A nanobody against the putative esterase ComA2

The nanobody covered a stretch of β-strands on the putative esterase ComA2, together with neighbouring loops and helices, a surface that mixed hydrophobic side chains with charged ones. All structures and changes in binding described here came from prediction, not measurement.

Target sequence: MDMKHTLLEALGIEIVENTAERCVAVMPVDHRTVQPFGYLHGGASVALAETAASAGAQNLIDHTTQACVGLEINANHLKSVKEGTVKAIAEPVHIGRTTIVYHIHIYDEQERLICISRCTLAVIKK

Starting nanobody: EVQLLESGGGEVQPGGSLRLSCAASGFTFSGYSMSWYRQAPGKQREWVSHIQKEGNTVYAESVKGRFTISRDNAKNTLYLQMSSLRAEDTAVYYCARRENPWVNPGNVWGQGTLVTVKP

The predicted pose of the binder on its target:
């Protein structure tokens, strides 16, 4: 799978750690991810959160018979950010037969919590 | 053949400093994001710091403010400046070319360089 021509490339999202216990993804705050007033777009934060949850969930399924697809995501944006890089930490809080639920916390460069999110993934048969 | 070679490890006292280097060859260094990871005895390898190919830097909370990642694309070299070292920083440090897990699962790794901070 080529990362070119994907939302991850468009937003500069990269995954730096990915285990069954957590996934860490990072994203720049720049022209790719800001909203019209120059602050990090809330939707870009949600794209980062869903990416981290989706990547993390790959550790929790049998790839020969199963896939994960996003079912629901919600988020609360707690602080504005104008520059730098943000870091999302996704941790599973429920691993069920048909659903996996993640909590995602997003931090700025000062380690301030800027977004909290919950993402539910559906486990489907291939 | 892609190769990553770490150097600069050694013994230091608490509060001391070290600079790690990673010489890269066999690929277009400037086109890749790079990371440092570490593995303490008996623990899993953990991410330490990341520098995007565009230059943005990111740090694990445990090292923020004490470690600085940088790169010199002309010399194909990645660096980690470590200061205010603590006993918990004792680990083998690995340079890694960051691979996206959906494109090519897993990183390309170096052999590692040992950092020992005396208790």
């Amino acid at each position: 799978m080529d990362m070119k021509h994907t939302l991850l490339e468009a937003l500069g999202i990269e995954i730096v750690e990915n285990t069954a216990e957590r996934c860490v993804a990072v994203m720049p705050v720049d022209h790719r991810t800001v909203q019209p007033f120059g602050y990090l777009h809330g939707g870009a934060s949600v794209a980062l959160a869903e990416t981290a949850a989706s990547a993390g969930a790959q550790n929790l399924i049998d790839h020969t018979t199963q896939a994960c697809v996003g079912l629901e995501i919600n988020a609360n944006h707690l602080k504005s950010v104008k520059e730098g890089t943000v870091k999302a930490i996704a941790e599973p809080v429920h691993i069920g037969r048909t659903t996996i639920v993640y909590h995602i916390h997003i931090y700025d460069e000062q380690e301030r919590l800027i977004c909290i999110s919950r993402c539910t993934l559906a486990v489907i048969k291939k | 053949e892609v190769q990553l070679l770490e150097s600069g490890g050694g013994e230091v006292q608490p509060g001391g400093s070290l600079r790690l280097s990673c010489a890269a060859s066999g690929f277009t260094f400037s086109g890749y994001s790079m990371s440092w990871y570490r593995q303490a005895p008996g623990k899993q390898r953990e991410w330490v710091s990341h520098i995007q190919k565009e230059g943005n830097t990111v740090y694990a909370e445990s090292v923020k403010g004490r470690f600085t990642i940088s790169r010199d694309n002309a010399k194909n070299t990645l660096y980690l400046q470590m200061s205010s070292l603590r006993a918990e920083d004792t680990a083998v440090y690995y340079c890694a070319r960051r691979e996206n897990p959906w494109v090519n699962p897993g990183n390309v790794w170096g052999q590692g360089t040992l950092v020992t901070v005396k208790p």

Residues were numbered sequentially along each chain, not by an antibody scheme. In the starting model, the binder's CDR2 lay across the strands, CDR1 reached target Glu14, and CDR3 extended toward the helices. Each variant was made from the parent, the best design up to that point, and compared with it.

Variant 1. Histidine 50 to tyrosine was combined with glutamate 54 to arginine, both in CDR2. His50 had hydrogen-bonded to target Glu14 and rested against Val16, while Glu54 had formed a salt bridge with target Arg32. The modelled interaction got much weaker. No reliable binding arrangement emerged; tyrosine may have crowded the site, or arginine may have been repelled by Arg32.

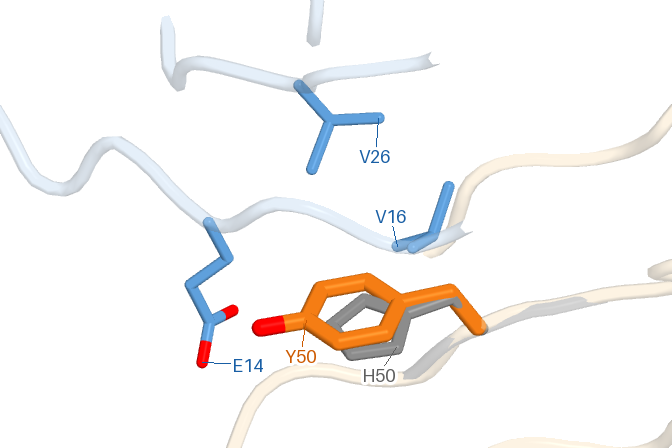
Histidine 50 to tyrosine, laid onto the parent's pose, with the old side chain gray, the new one orange and target Glu14, Val16 and Val26 blue. These views use one predicted model apiece and draw its polar contacts as dashes; the text counts only contacts that most of the models share.

Variant 2. Histidine 50 to tryptophan came with asparagine 100 to phenylalanine in CDR3. His50 had contacted target Glu14 and Val16, and Asn100 had touched target Met3. The calculation strongly disfavored the pair and could not place the binder with confidence. Tryptophan was plausibly too large, although the two effects were not separated.

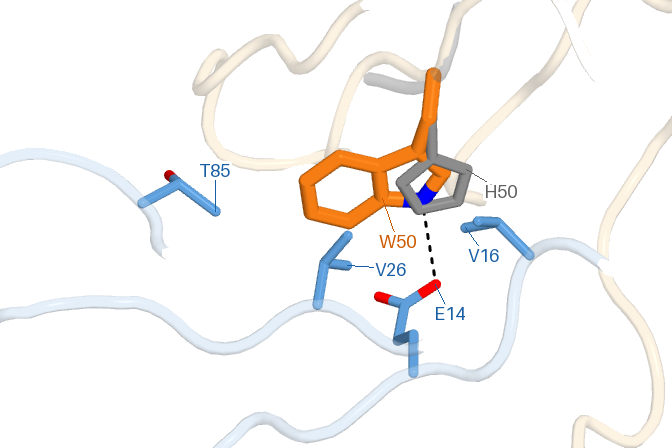
Histidine 50 to tryptophan, beside target Glu14, Val16, Val26 and Thr85.

Variant 3. Asparagine 56 to serine shortened a CDR2 side chain that had hydrogen-bonded to target Thr85. The result was a far poorer predicted binder. Its contacts were uncertain, but serine may have been too short to reach the same partner.

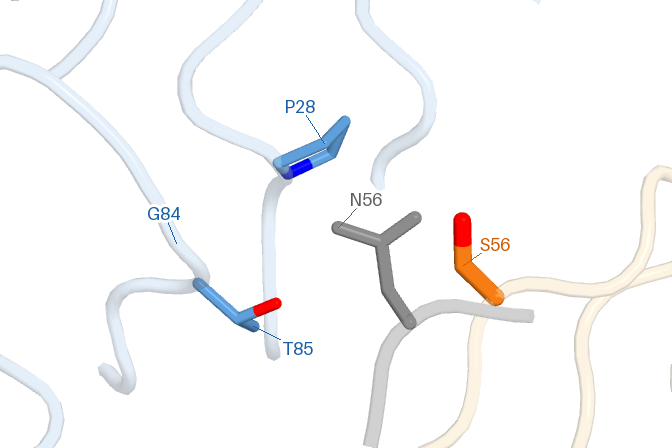
Asparagine 56 to serine, near target Pro28, Gly84 and Thr85.

Variant 4. Asparagine 56 to arginine was paired with tyrosine 59 to proline in CDR2. Asn56 had bonded to target Thr85, and the Tyr59 backbone to target Lys87. The modelled interface deteriorated. Arg56 kept the Thr85 hydrogen bond and reached target Pro28, but Pro59 made no lasting contact. Binder Glu54 lost its salt bridge and sat near the like charge of target Glu14, while binder Trp47 lost some packing. These losses apparently outweighed a new hydrogen bond between binder Trp102 and target Ser54.

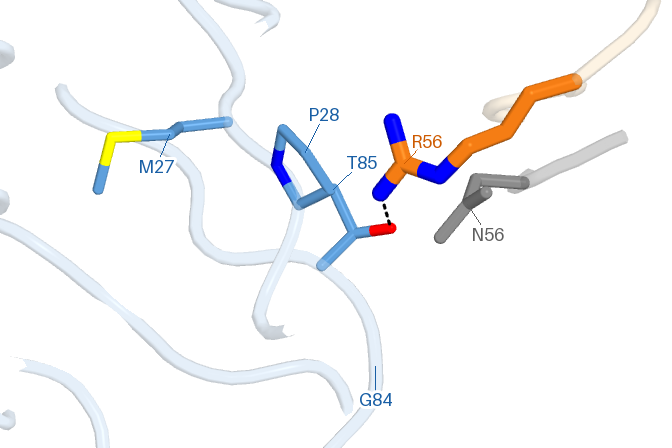
Asparagine 56 to arginine, near target Met27, Pro28, Gly84 and Thr85.

Variant 5. Valine 58 to glutamate altered a CDR2 residue that had lain against target Val26 and Lys87. It was computed to be highly unfavorable, leaving no dependable model of the complex. The cost of burying a carboxylate beside Val26 probably exceeded any attraction to the lysine.

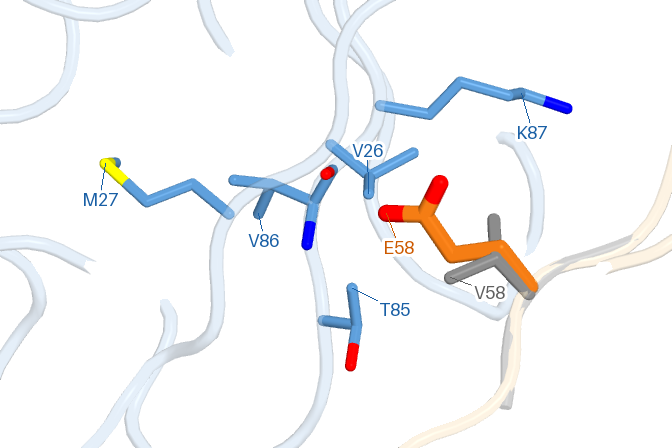
Valine 58 to glutamate on the parent's pose, with target Val26, Thr85 and Lys87.

Variant 6. Histidine 50 to lysine accompanied glutamine 52 to tyrosine in CDR2. Both original residues had hydrogen-bonded to target Glu14, and Gln52 also to the backbone of target Gly12. The modelled interaction became far weaker. With no trustworthy contacts to examine, neither substitution could be singled out, though a flexible lysine may have replaced the histidine ring poorly.

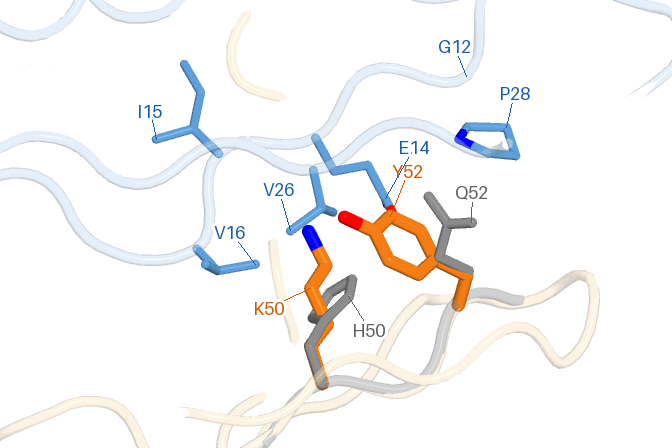
Histidine 50 to lysine and glutamine 52 to tyrosine on the parent's pose, with target Gly12, Glu14, Val16 and Pro28.

Variant 7. Asparagine 56 to glutamate and tyrosine 59 to asparagine changed the residues bonded to target Thr85 and Lys87, respectively. This was a much poorer predicted binder, with no settled position on the target. Because Tyr59 had bonded through its backbone, any harm there may have been indirect; the new charge at position 56 was another possible cause.

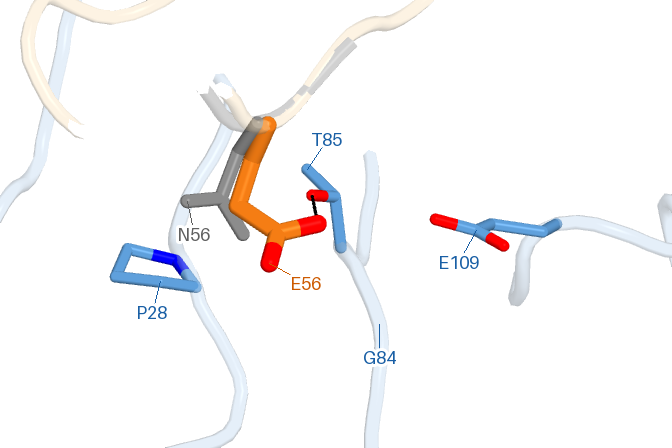
Asparagine 56 to glutamate, near target Pro28, Gly84, Thr85 and Glu109.

Variant 8. Serine 33 to arginine in CDR1 was joined by threonine 57 to valine in CDR2. Ser33 had hydrogen-bonded to target Glu14, whereas Thr57 had only grazed target Thr85 and Glu109. The calculation heavily disfavored the variant. Its geometry was unresolved, but arginine may not have fitted the space that serine occupied.

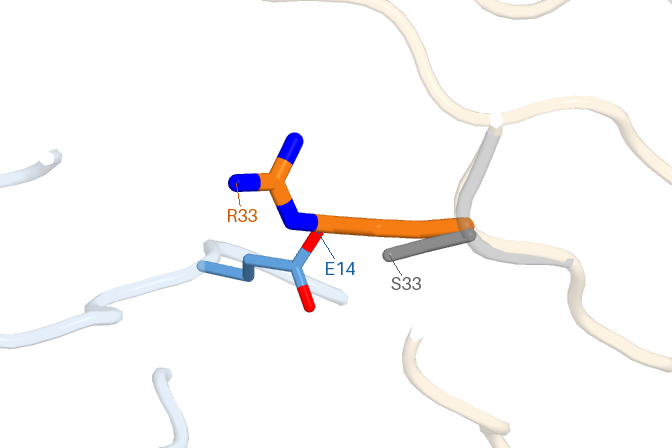
Serine 33 to arginine on the parent's pose, with target Glu14.

Variant 9. Glutamine 52 to lysine replaced the amide that had bonded to target Gly12 and Glu14. The modelled interface deteriorated sharply, and no salt bridge to Glu14 could be established. A charged group may have been poorly accommodated so close to the target's nonpolar Val26 and Pro28.

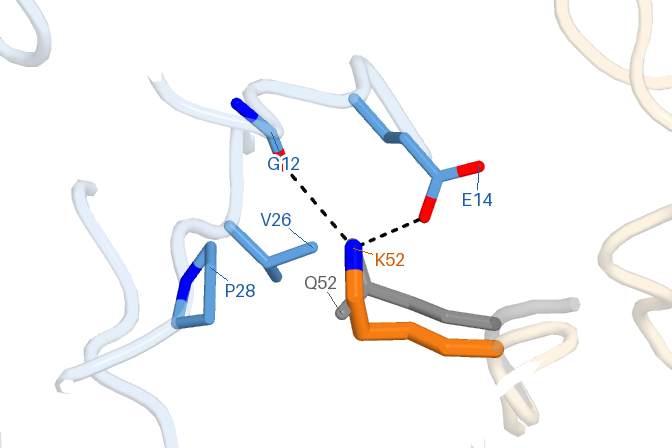
Glutamine 52 to lysine, among target Gly12, Glu14, Val26 and Pro28.

Variant 10. Histidine 50 to serine was made with asparagine 100 to leucine. The histidine had met target Glu14 and Val16, and the asparagine target Met3. Together they were computed to be very unfavorable. The binder could not be positioned reliably, perhaps because serine left a gap where the ring had been.

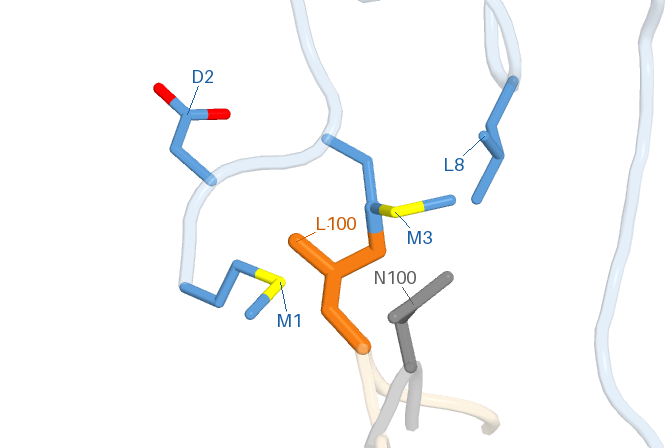
Asparagine 100 to leucine, near target Met1, Asp2, Met3 and Leu8.

Variant 11. Serine 33 to arginine, this time alone, replaced the hydroxyl that had bonded to target Glu14. The modelled interaction got far weaker, with no well-defined complex. Arginine was thus sufficient for a large loss, suggesting that fit mattered more here than complementary charge.

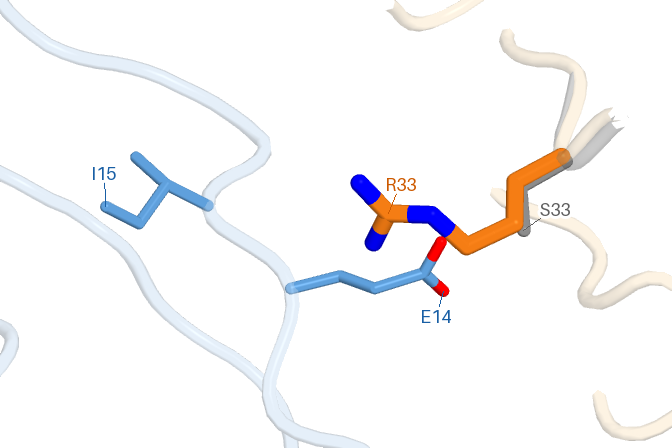
Serine 33 to arginine on the parent's pose, with target Glu14 and Ile15.

Variant 12. Serine 33 to arginine was combined with threonine 57 to histidine, changing a hydrogen-bond partner of target Glu14 and a marginal neighbour of target Thr85 and Glu109. The calculation strongly disfavored this combination. No credible arrangement appeared, and the arginine alone could have accounted for that.

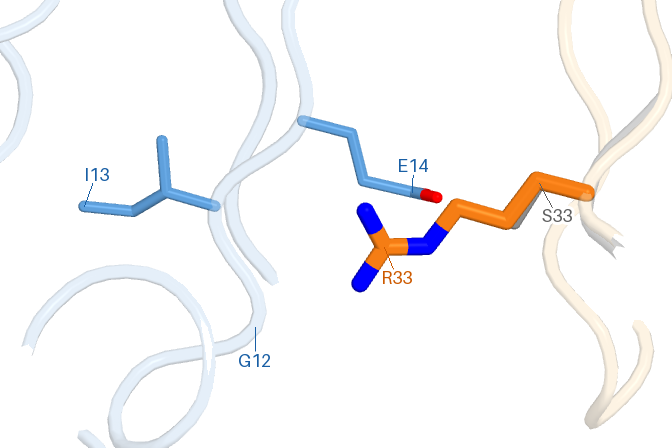
Serine 33 to arginine on the parent's pose, with target Gly12, Ile13 and Glu14.

Variant 13. Valine 58 to asparagine came with tryptophan 102 to glutamine in CDR3. Val58 had covered target Val26 and Lys87, and Trp102 had nestled among target Leu8, Ile15, Thr51, Ser54 and Ala55. The variant was a far poorer predicted binder whose contacts could not be assigned. Polar amides probably suited these largely nonpolar patches badly, though their shares of the loss were unknown.

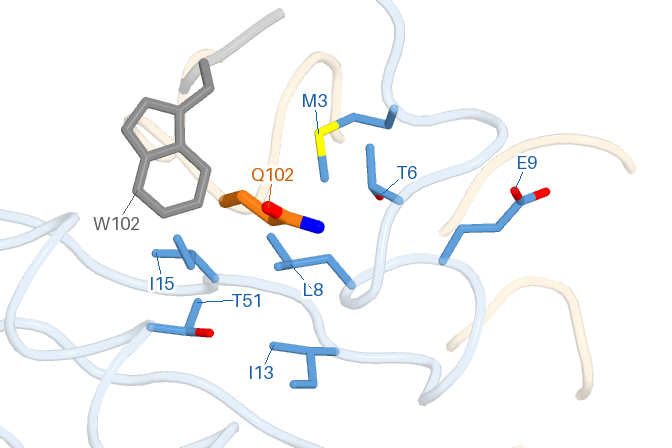
Tryptophan 102 to glutamine on the parent's pose, with target Met3, Leu8, Ile15 and Thr51.

Variant 14. Arginine 98 to glycine removed a CDR3 side chain that had hydrogen-bonded to the backbone of target Ile15. The modelled interaction was essentially unchanged, and the parent was kept. Gly98 only brushed target Met1, and binder Trp47 lost contact with target Val24. The arginine's bond apparently contributed little net benefit.

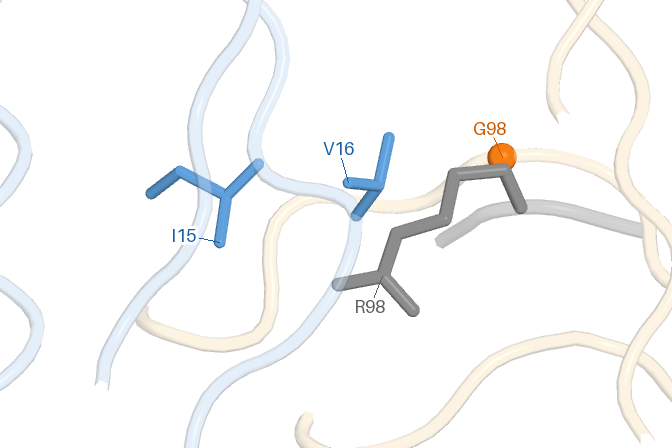
Arginine 98 to glycine, beside target Ile15 and Val16.

Variant 15. Asparagine 100 to leucine, on its own, changed the residue lying against target Met3. It was computed to be about neutral, so the starting design remained the parent. Leucine kept the same contact. This tolerance pointed to serine at position 50 as the likely source of the loss in variant 10.

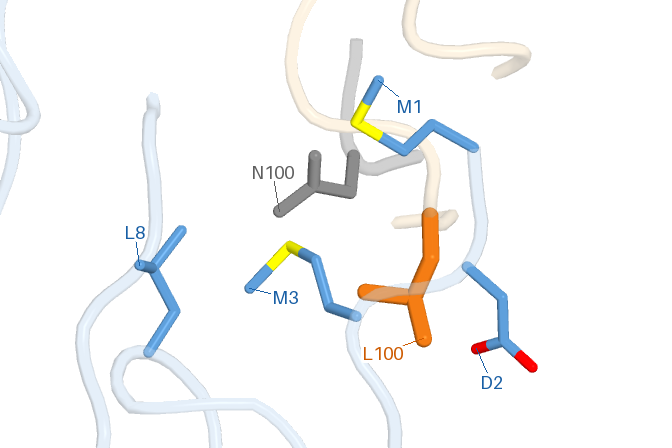
Asparagine 100 to leucine, with target Met1, Asp2, Met3 and Leu8.

Variant 16. Glutamine 52 to leucine put a hydrocarbon in place of the amide bonded to target Gly12 and Glu14. The modelled interface improved, and this variant became the parent. Leu52 gave up both hydrogen bonds and settled against target Pro28, while binder Glu61 lost its packing against target Glu111. Nonpolar contact seemed more valuable here than hydrogen bonds, which must compete with water.

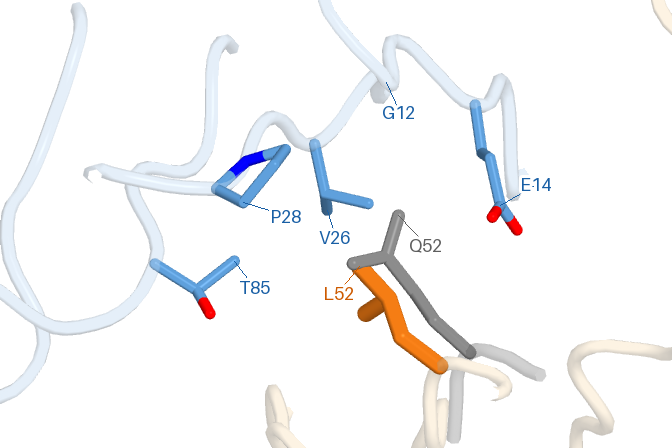
Glutamine 52 to leucine, among target Gly12, Glu14, Val26, Pro28 and Thr85.

Variant 17. Leucine 52 to phenylalanine was paired with valine 103 to proline in CDR3. Leu52 had touched target Pro28, and Val103 had scarcely reached target Asn18. The modelled interaction got much stronger, and both substitutions were carried forward. Phe52 spread across target Glu14, Val26, Met27, Pro28 and Thr85. Pro103 made a backbone hydrogen bond to target Asn18 and leaned on helical Ala55 and Gln58. Binder His50 gained packing, and the backbone of binder Thr57 replaced Asn56 as the partner of target Thr85, although binder Trp47 and Pro101 each lost a contact. The broad ring probably filled its site better and proline may have stiffened CDR3, but neither was tested alone.

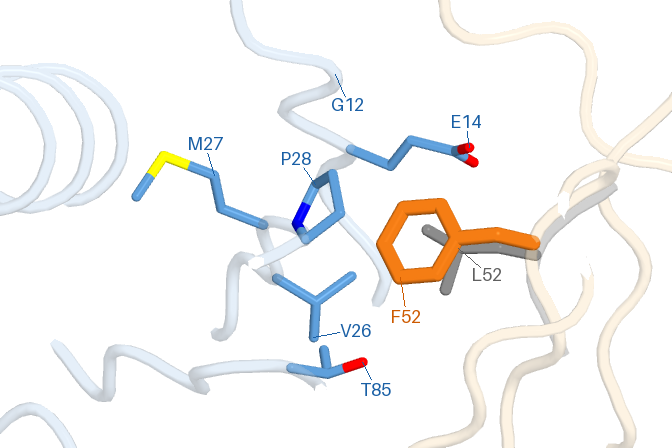
Leucine 52 to phenylalanine, among target Glu14, Val26, Met27, Pro28 and Thr85.

Variant 18. Tryptophan 102 to phenylalanine changed a residue that had contacted target Leu8, Ile15, Ser54 and Ala55 and bonded, backbone to backbone, with Met1. Predicted binding stayed about level, and the parent was retained. Phe102 preserved those contacts and added target Met3, while binder Asn104 and Pro105 lost contact with target Asn18. A smaller aromatic ring appeared sufficient.

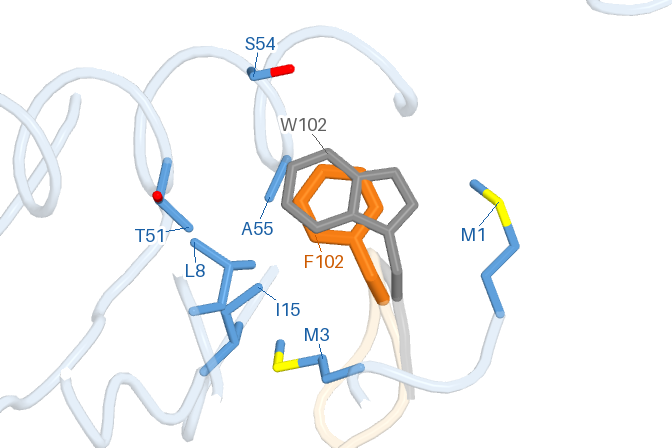
Tryptophan 102 to phenylalanine, among target Met1, Met3, Leu8, Ile15, Ser54 and Ala55.

The best design was variant 17, a far better predicted binder than the start, with a confidently modelled interface. It differed from the start by glutamine 52 to phenylalanine and valine 103 to proline.

Final nanobody: EVQLLESGGGEVQPGGSLRLSCAASGFTFSGYSMSWYRQAPGKQREWVSHIFKEGNTVYAESVKGRFTISRDNAKNTLYLQMSSLRAEDTAVYYCARRENPWPNPGNVWGQGTLVTVKP

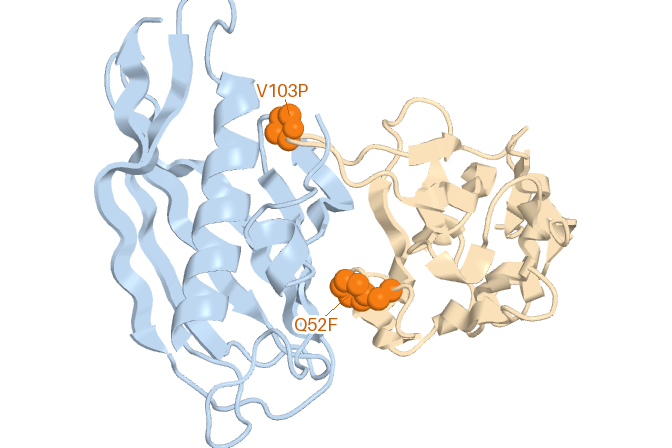
The final complex, with the target pale blue, the binder pale orange and the side chains that differ from the start as orange spheres.

Overall, the predictions favored a binder with nonpolar side chains on two parts of the target. Over the strands, they favored a hydrophobic residue at binder position 52 and retention of Val58. Toward the helices, they accepted either tryptophan or phenylalanine at 102, and favored proline at 103 in combination with Phe52. Binder Ser33, His50 and Asn56 were best left alone, and the best model also kept the salt bridge from binder Glu54 to target Arg32 and the backbone bond from binder Tyr59 to target Lys87. Positions 98 and 100 each tolerated a very different side chain. The calculation disfavored new charges at 33, 52 and 58 even with an opposite charge nearby on the target, as well as shortening residue 56 and placing polar amides at 58 and 102 together.